# Mutating a nanobody against a PIN domain-containing protein

The target was a bacterial PIN domain-containing protein.

Target sequence: MRVLLDTHILLWTLSDDPKLSGKARKLIESATEIYISTASFWEMAIKVGLGKLNVDLEGIRDSCLESGFIELPVTFEHAIAVKDLEHHHRDPFDRLIVATTMTEPMKLLTADPMVAKYTSLAILV

Starting nanobody, numbered sequentially rather than by an antibody scheme: QLQLVESGGGLVQAGGSMRLSCAASRNIRGYTIGWHRQAPGKQRELVAKIDSVGTNYADSVKGRFTISRDNTKNTVYLQMNSLKVEDTAVYYCAAKEIIRPWGYWGQGTQVTVSS

Computed backbone of the complex, before any changes:
Amino acid sequence: MRVLLDTHILLWTLSDDPKLSGKARKLIESATEIYISTASFWEMAIKVGLGKLNVDLEGIRDSCLESGFIELPVTFEHAIAVKDLEHHHRDPFDRLIVATTMTEPMKLLTADPMVAKYTSLAILV
Amino acid sequence: QLQLVESGGGLVQAGGSMRLSCAASRNIRGYTIGWHRQAPGKQRELVAKIDSVGTNYADSVKGRFTISRDNTKNTVYLQMNSLKVEDTAVYYCAAKEIIRPWGYWGQGTQVTVSS
Repeated sequence: MRVLLDTHILLWTLSDDPKLSGKARKLIESATEIYISTASFWEMAIKVGLGKLNVDLEGIRDSCLESGFIELPVTFEHAIAVKDLEHHHRDPFDRLIVATTMTEPMKLLTADPMVAKYTSLAILV
Repeated sequence: QLQLVESGGGLVQAGGSMRLSCAASRNIRGYTIGWHRQAPGKQRELVAKIDSVGTNYADSVKGRFTISRDNTKNTVYLQMNSLKVEDTAVYYCAAKEIIRPWGYWGQGTQVTVSS
């Protein structure tokens, strides 16, 4: 199963955070391939610059690579597909992650019920 | 295979300070690194850990111990300040992969705090 992690799931996975559910842990352990969108790094970089997140972004990148997580660059097709999404919320990074999920396609792990509303490919964990 | 070697232990008076080092045989950025300790007759306990997101500490050492990492040297440090007799233990450096149990262990270094 090819799996895309949203930004919160990524951070909780890397830190072994108790917020990461047992369901999420099992899915991550059993996944054939785990993808991380470059959009998640862009989102984190904005939050670090604003002082809303205090993490080592280069360390996170290196942890992803050492763990065998695969970088998923944002493509034209990912970006264009955003125009077809329903309007459940306004977060541009979440909407891009959802559009990416639907265009690949692959499963998306999320803890956000609003993100899960967009597609049956989203697994609420 | 990841190998870990501790150094820096020894004898220190209560109230003193000591720094432990854990040298890894290769790049450690993909691992969580932690210091565990085991006092005589007690269970091994996690004292501090560090990963790419941050650090965590056991309540018994919070504010006194600091874990840090130098990725250029593949080395993790445990700075121990305001040492107490109850900190006397064998200290082990350990590593784990994401979502896995602690799977890589050093041989340990003795820390003895005298009153």

All structures and binding effects described here were computed, not measured.

## 1. S to I at position 52

When S to I at position 52 was introduced into the starting sequence, predicted binding declined. In the binder's CDR2 loop, S52 had rested against target G59 and I60 and hydrogen-bonded to target S63. The variant could not be placed reliably, so crowding by the branched isoleucine was only a possible explanation.

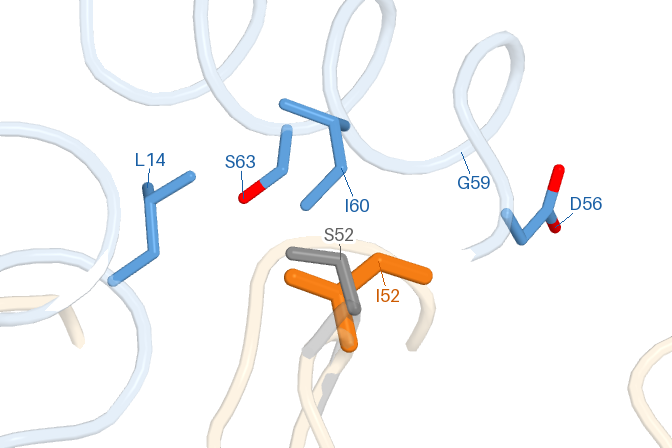
S to I at position 52, with the old side chain gray, the new one orange, and target residues including G59, I60 and S63 blue. The close-ups each come from a single predicted structure, whose polar contacts are dashed; a bond that most other predictions lack is treated as absent in the text.

## 2. G to T at position 30

The design with G to T at position 30 was predicted to bind about as well as the parent sequence. This CDR1 glycine had grazed target S63 and E66, whereas threonine lay against target D62 and S63, and binder V53 reached target L11 and I60. The added contact brought no evident benefit, and the mutation was not kept.

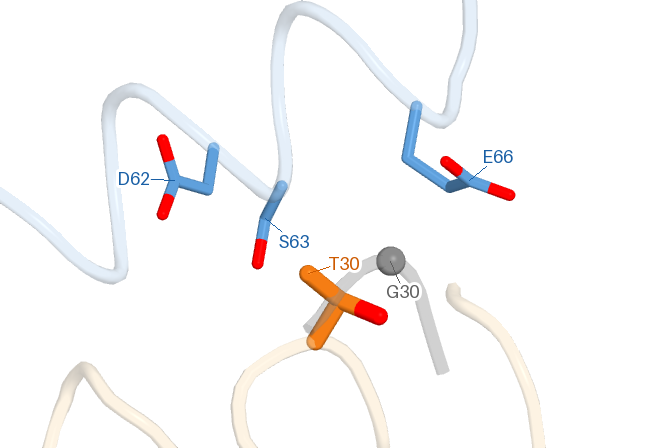
G to T at position 30, with target D62, S63 and E66.

## 3. G to N at position 30 and K to N at position 96

Combining G to N at position 30 with K to N at position 96 greatly weakened predicted affinity. Both original residues had made only light contact, CDR3 residue K96 with target D16. No dependable model of the complex emerged, leaving the loss unexplained.

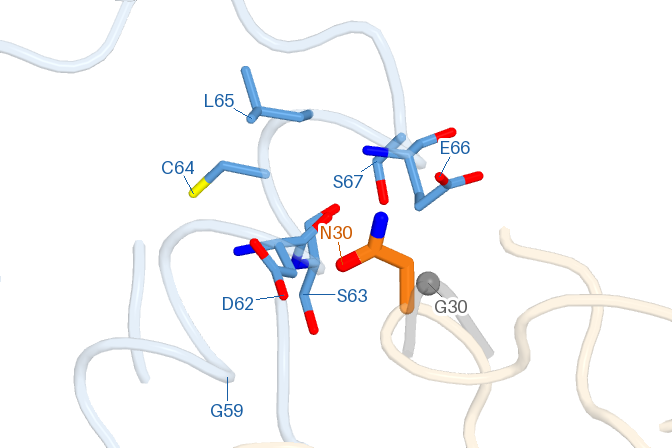
G to N at position 30, overlaid on the parent pose, with target D62, S63 and E66.

## 4. K to Y at position 96 and I to Q at position 98

With K to Y at position 96 and I to Q at position 98, the modelled interaction lost much of its strength against the parent sequence. Binder I98 had nestled among target T13, L14, S67 and F69. Polar glutamine may have suited that partly hydrophobic patch poorly, but the new pose was uncertain and either mutation could have been responsible.

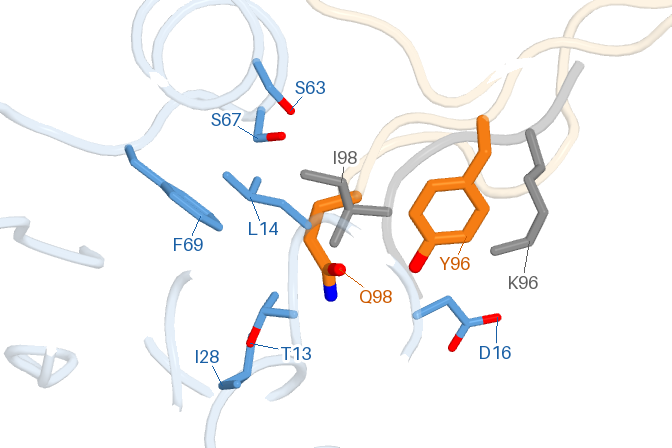
K to Y at position 96 and I to Q at position 98, with target T13, L14, D16, S67 and F69.

## 5. S to Y at position 52

When S to Y at position 52 entered the parent sequence, predicted binding fell. Tyrosine retained a hydroxyl, but on a ring probably too long to reproduce serine's hydrogen bond to target S63. Its placement was unresolved, although two losses with bulky residues suggested limited room.

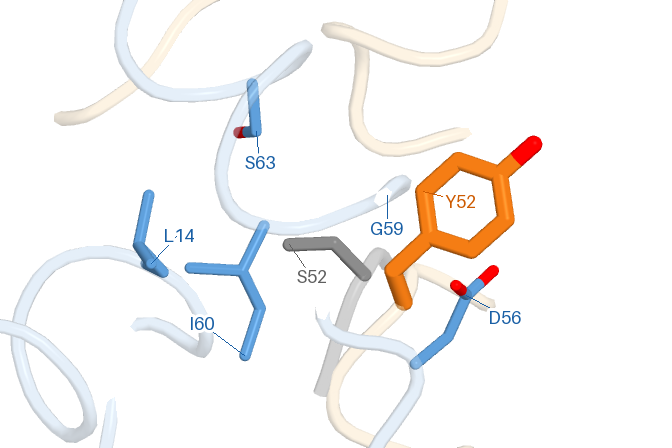
S to Y at position 52, with target G59, I60 and S63.

## 6. K to Y at position 96 and R to N at position 100

The design with K to Y at position 96 and R to N at position 100 was predicted to bind far more weakly than the parent sequence. Binder K96 had only brushed target D16, R100 had lacked a stable partner, and the variant gave no trustworthy pose. Removing two positive charges near an acidic surface may have mattered.

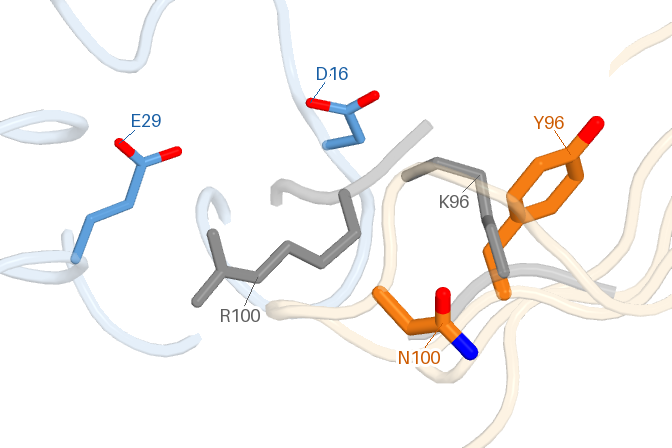
K to Y at position 96 and R to N at position 100, overlaid on the parent pose, with target D16 and E29.

## 7. S to A at position 52

S to A at position 52 greatly improved predicted affinity. Alanine gave up the hydrogen bond to target S63, but stayed against G59 and I60, reached L14 and formed a backbone-to-backbone hydrogen bond with D56. Binder D51 also gained contact with target L14, and binder V53 with target V55. A small nonpolar side chain apparently let the loop settle where isoleucine and tyrosine had not. This design became the parent sequence.

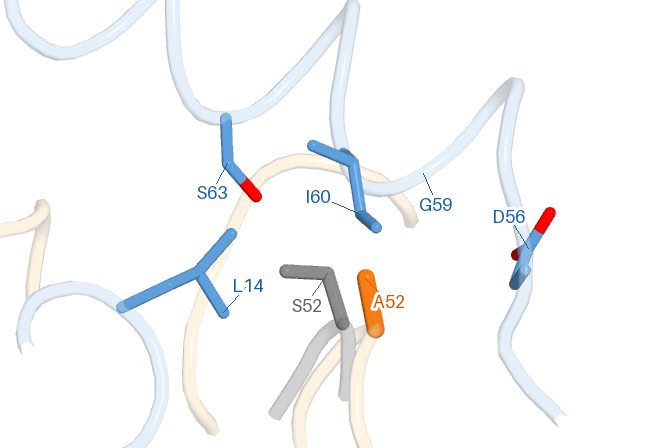
S to A at position 52, with target L14, D56, G59, I60 and S63.

## 8. R to Y at position 29

With R to Y at position 29, the computed interaction became much weaker than that of the parent sequence. There, CDR1 residue R29 had formed salt bridges with target D56 and E58. Tyrosine lay against target G59, D62 and E66 instead, and binder G30 and Y31 lost their hydrogen bonds to the target. A neutral ring seemed a poor substitute for charge pairing, despite a new salt bridge between binder R100 and target E29.

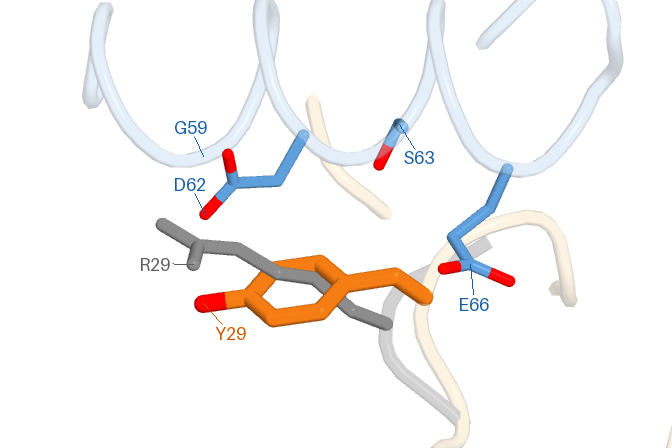
R to Y at position 29, with the parent overlaid on the new pose, beside target G59, D62 and E66.

## 9. D to S at position 51

When D to S at position 51 was introduced, predicted binding dropped far below that of the parent sequence. The CDR2 aspartate had pressed against target L14 and S15, which serine scarcely reached, and binder A52 also lost contact with target L14. Serine was possibly too short to support this part of the loop.

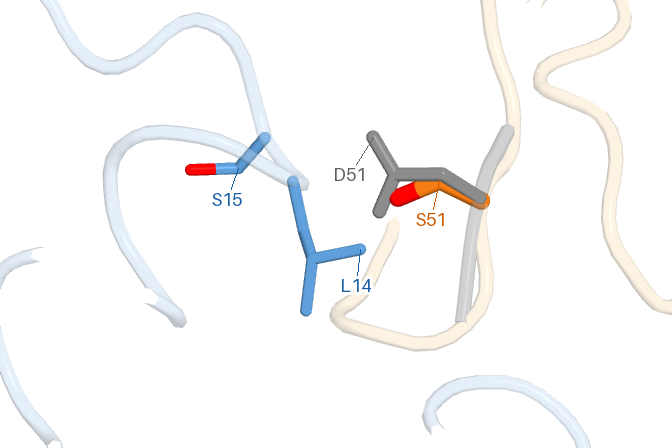
D to S at position 51, with target L14 and S15.

## 10. A to G at position 52 and V to A at position 53

The design with A to G at position 52 and V to A at position 53 was expected to bind much more weakly than the parent sequence. The original pair had covered target L14, S15, V55, G59 and I60. Trimming both may have removed packing and loosened the loop, but no reliable pose was available to confirm this.

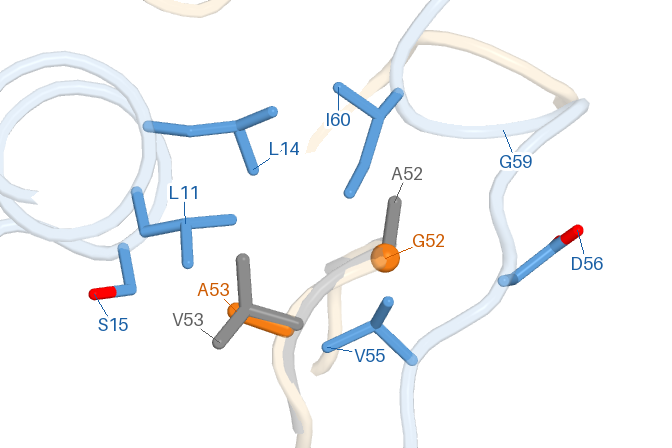
A to G at position 52 and V to A at position 53, overlaid on the parent pose, with target L14, S15, V55, G59 and I60.

## 11. Y to F at position 31 and I to G at position 98

Together, Y to F at position 31 and I to G at position 98 improved predicted affinity. In CDR1, phenylalanine stayed against target E66 without tyrosine's hydrogen bond. Glycine surrendered most of isoleucine's packing, and CDR2 lost contact with target L14. In exchange, binder I99 reached target D16, and binder R100 hydrogen-bonded to the backbone of target S67. Glycine may have allowed CDR3 to rearrange, although neither mutation was tested alone. Both were carried into the parent sequence.

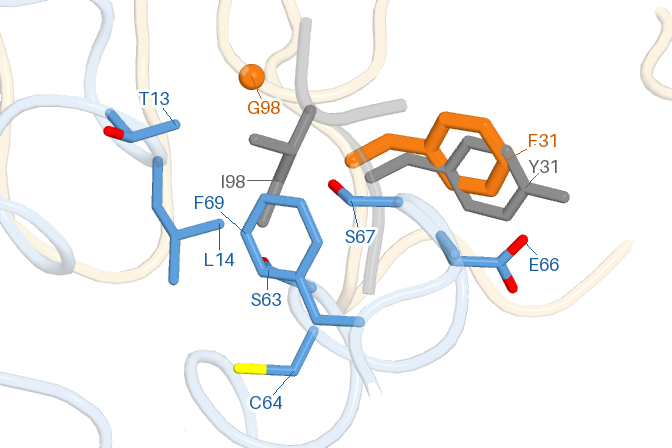
Y to F at position 31 and I to G at position 98, with target T13, L14, E66, S67 and F69.

## 12. D to N at position 51

With D to N at position 51, the modelled interaction lost strength against the parent sequence. Asparagine exchanged packing against target S15 for a hydrogen bond to the backbone of target L14. Since neutral serine had also fared worse, aspartate's charge may have mattered, though no salt bridge accounted for it.

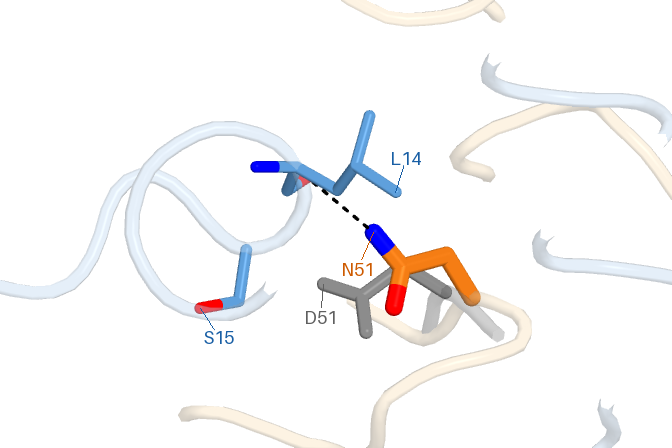
D to N at position 51, with target L14 and S15.

## 13. K to S at position 49 and R to G at position 100

When K to S at position 49 and R to G at position 100 entered the parent sequence, predicted binding declined sharply. Binder K49 and R100 had hydrogen-bonded to the target backbone at S15 and S67, respectively, and neither replacement held a contact, presumably for lack of reach. Binder R26 also lost its salt bridge to target E66, while binder E97 sat close to that like-charged residue.

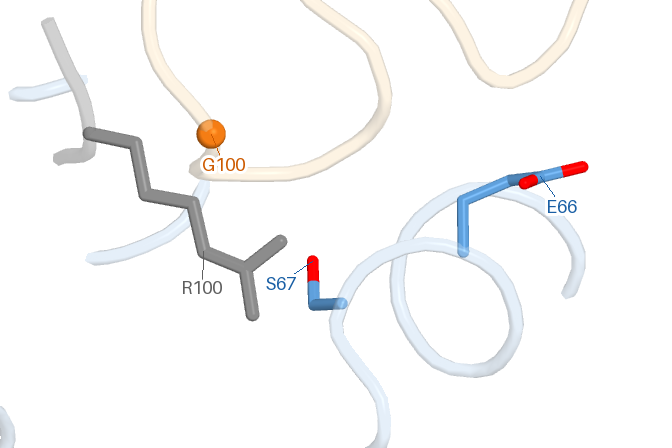
R to G at position 100, with target E66 and S67.

## 14. V to A at position 53 and R to L at position 100

The design with V to A at position 53 and R to L at position 100 was predicted to bind far less tightly than the parent sequence. Alanine only skimmed target S15, where valine had packed, and leucine could not replace arginine's hydrogen bond to target S67. Binder E97 again approached target E66. Any of these changes could have contributed.

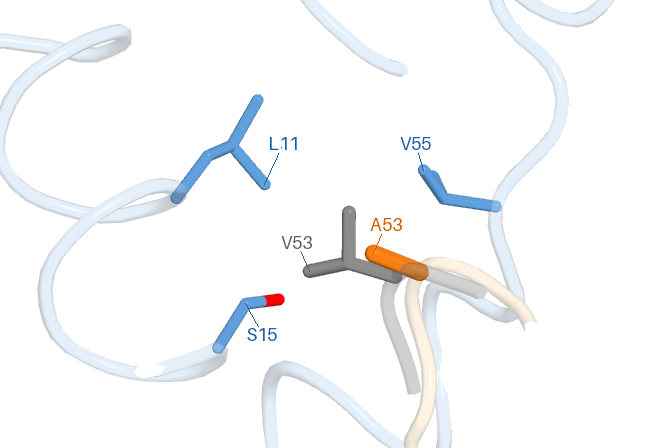
V to A at position 53, with target L11, S15 and V55.

## 15. E to L at position 97

E to L at position 97 raised predicted affinity. Both side chains at this CDR3 position rested against target E66, but leucine did so without a negative charge, which probably relieved repulsion. Binder I99 also gained a backbone-to-backbone hydrogen bond with target T13. This design became the parent sequence.

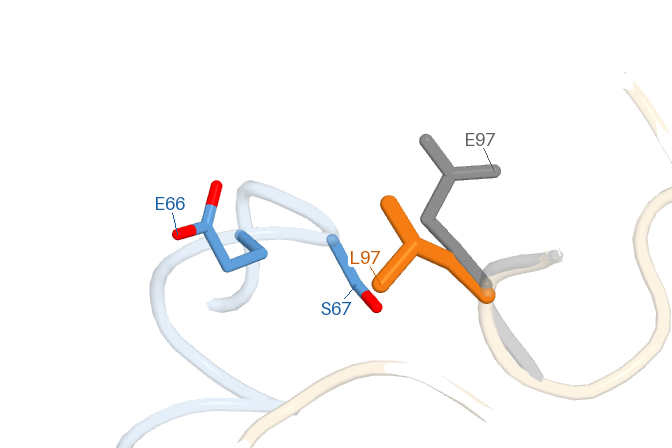
E to L at position 97, with target E66 and S67.

## 16. L to E at position 97 and G to V at position 98

With L to E at position 97 and G to V at position 98, the computed interaction weakened greatly against the parent sequence. Valine made firmer contact than glycine with target T13 and L14, and its backbone hydrogen-bonded to target S67. However, binder K96 lost a salt bridge to target D16, and binder I99 lost its hydrogen bond to target T13. The restored charge beside target E66 and the added bulk may both have disturbed CDR3.

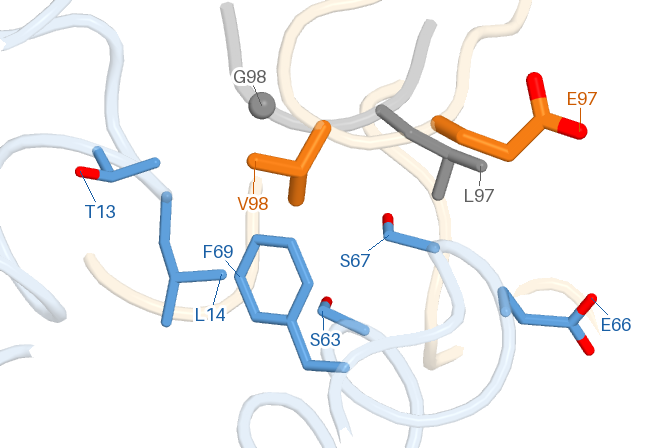
L to E at position 97 and G to V at position 98, with target T13, L14, E66 and S67.

## What the predictions favored

Design 15 was the best overall and was predicted to bind far better than the start. It carried Y to F at position 31, S to A at position 52, E to L at position 97 and I to G at position 98.

Final sequence: QLQLVESGGGLVQAGGSMRLSCAASRNIRGFTIGWHRQAPGKQRELVAKIDAVGTNYADSVKGRFTISRDNTKNTVYLQMNSLKVEDTAVYYCAAKLGIRPWGYWGQGTQVTVSS

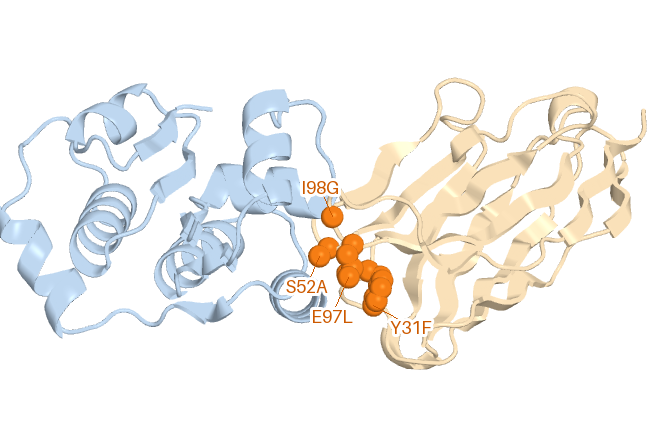
The final complex, with the target pale blue, the binder pale orange and side chains that differed from the start as orange spheres.

The predictions favored a binder that met this target's acidic residues with positive charge: R26 paired with target E66, R29 with target D56 and E58, and K96 with target D16. The binder's long K49 and R100 side chains reached the target backbone. In CDR2, the preferred arrangement was a small alanine at position 52 between D51 and V53. Nonpolar binder residues F31 and L97 lay against target E66, while G98 accompanied a CDR3 conformation in which I99 contacted target T13, D16, R25 and I28.

The predictions disfavored bulk at position 52, a negative charge at position 97, and the replacements tried for R29 and D51. Designs that shortened V53 or removed K49, K96 or R100 also fared poorly, although each carried a second mutation, so the evidence for those individual positions was less direct.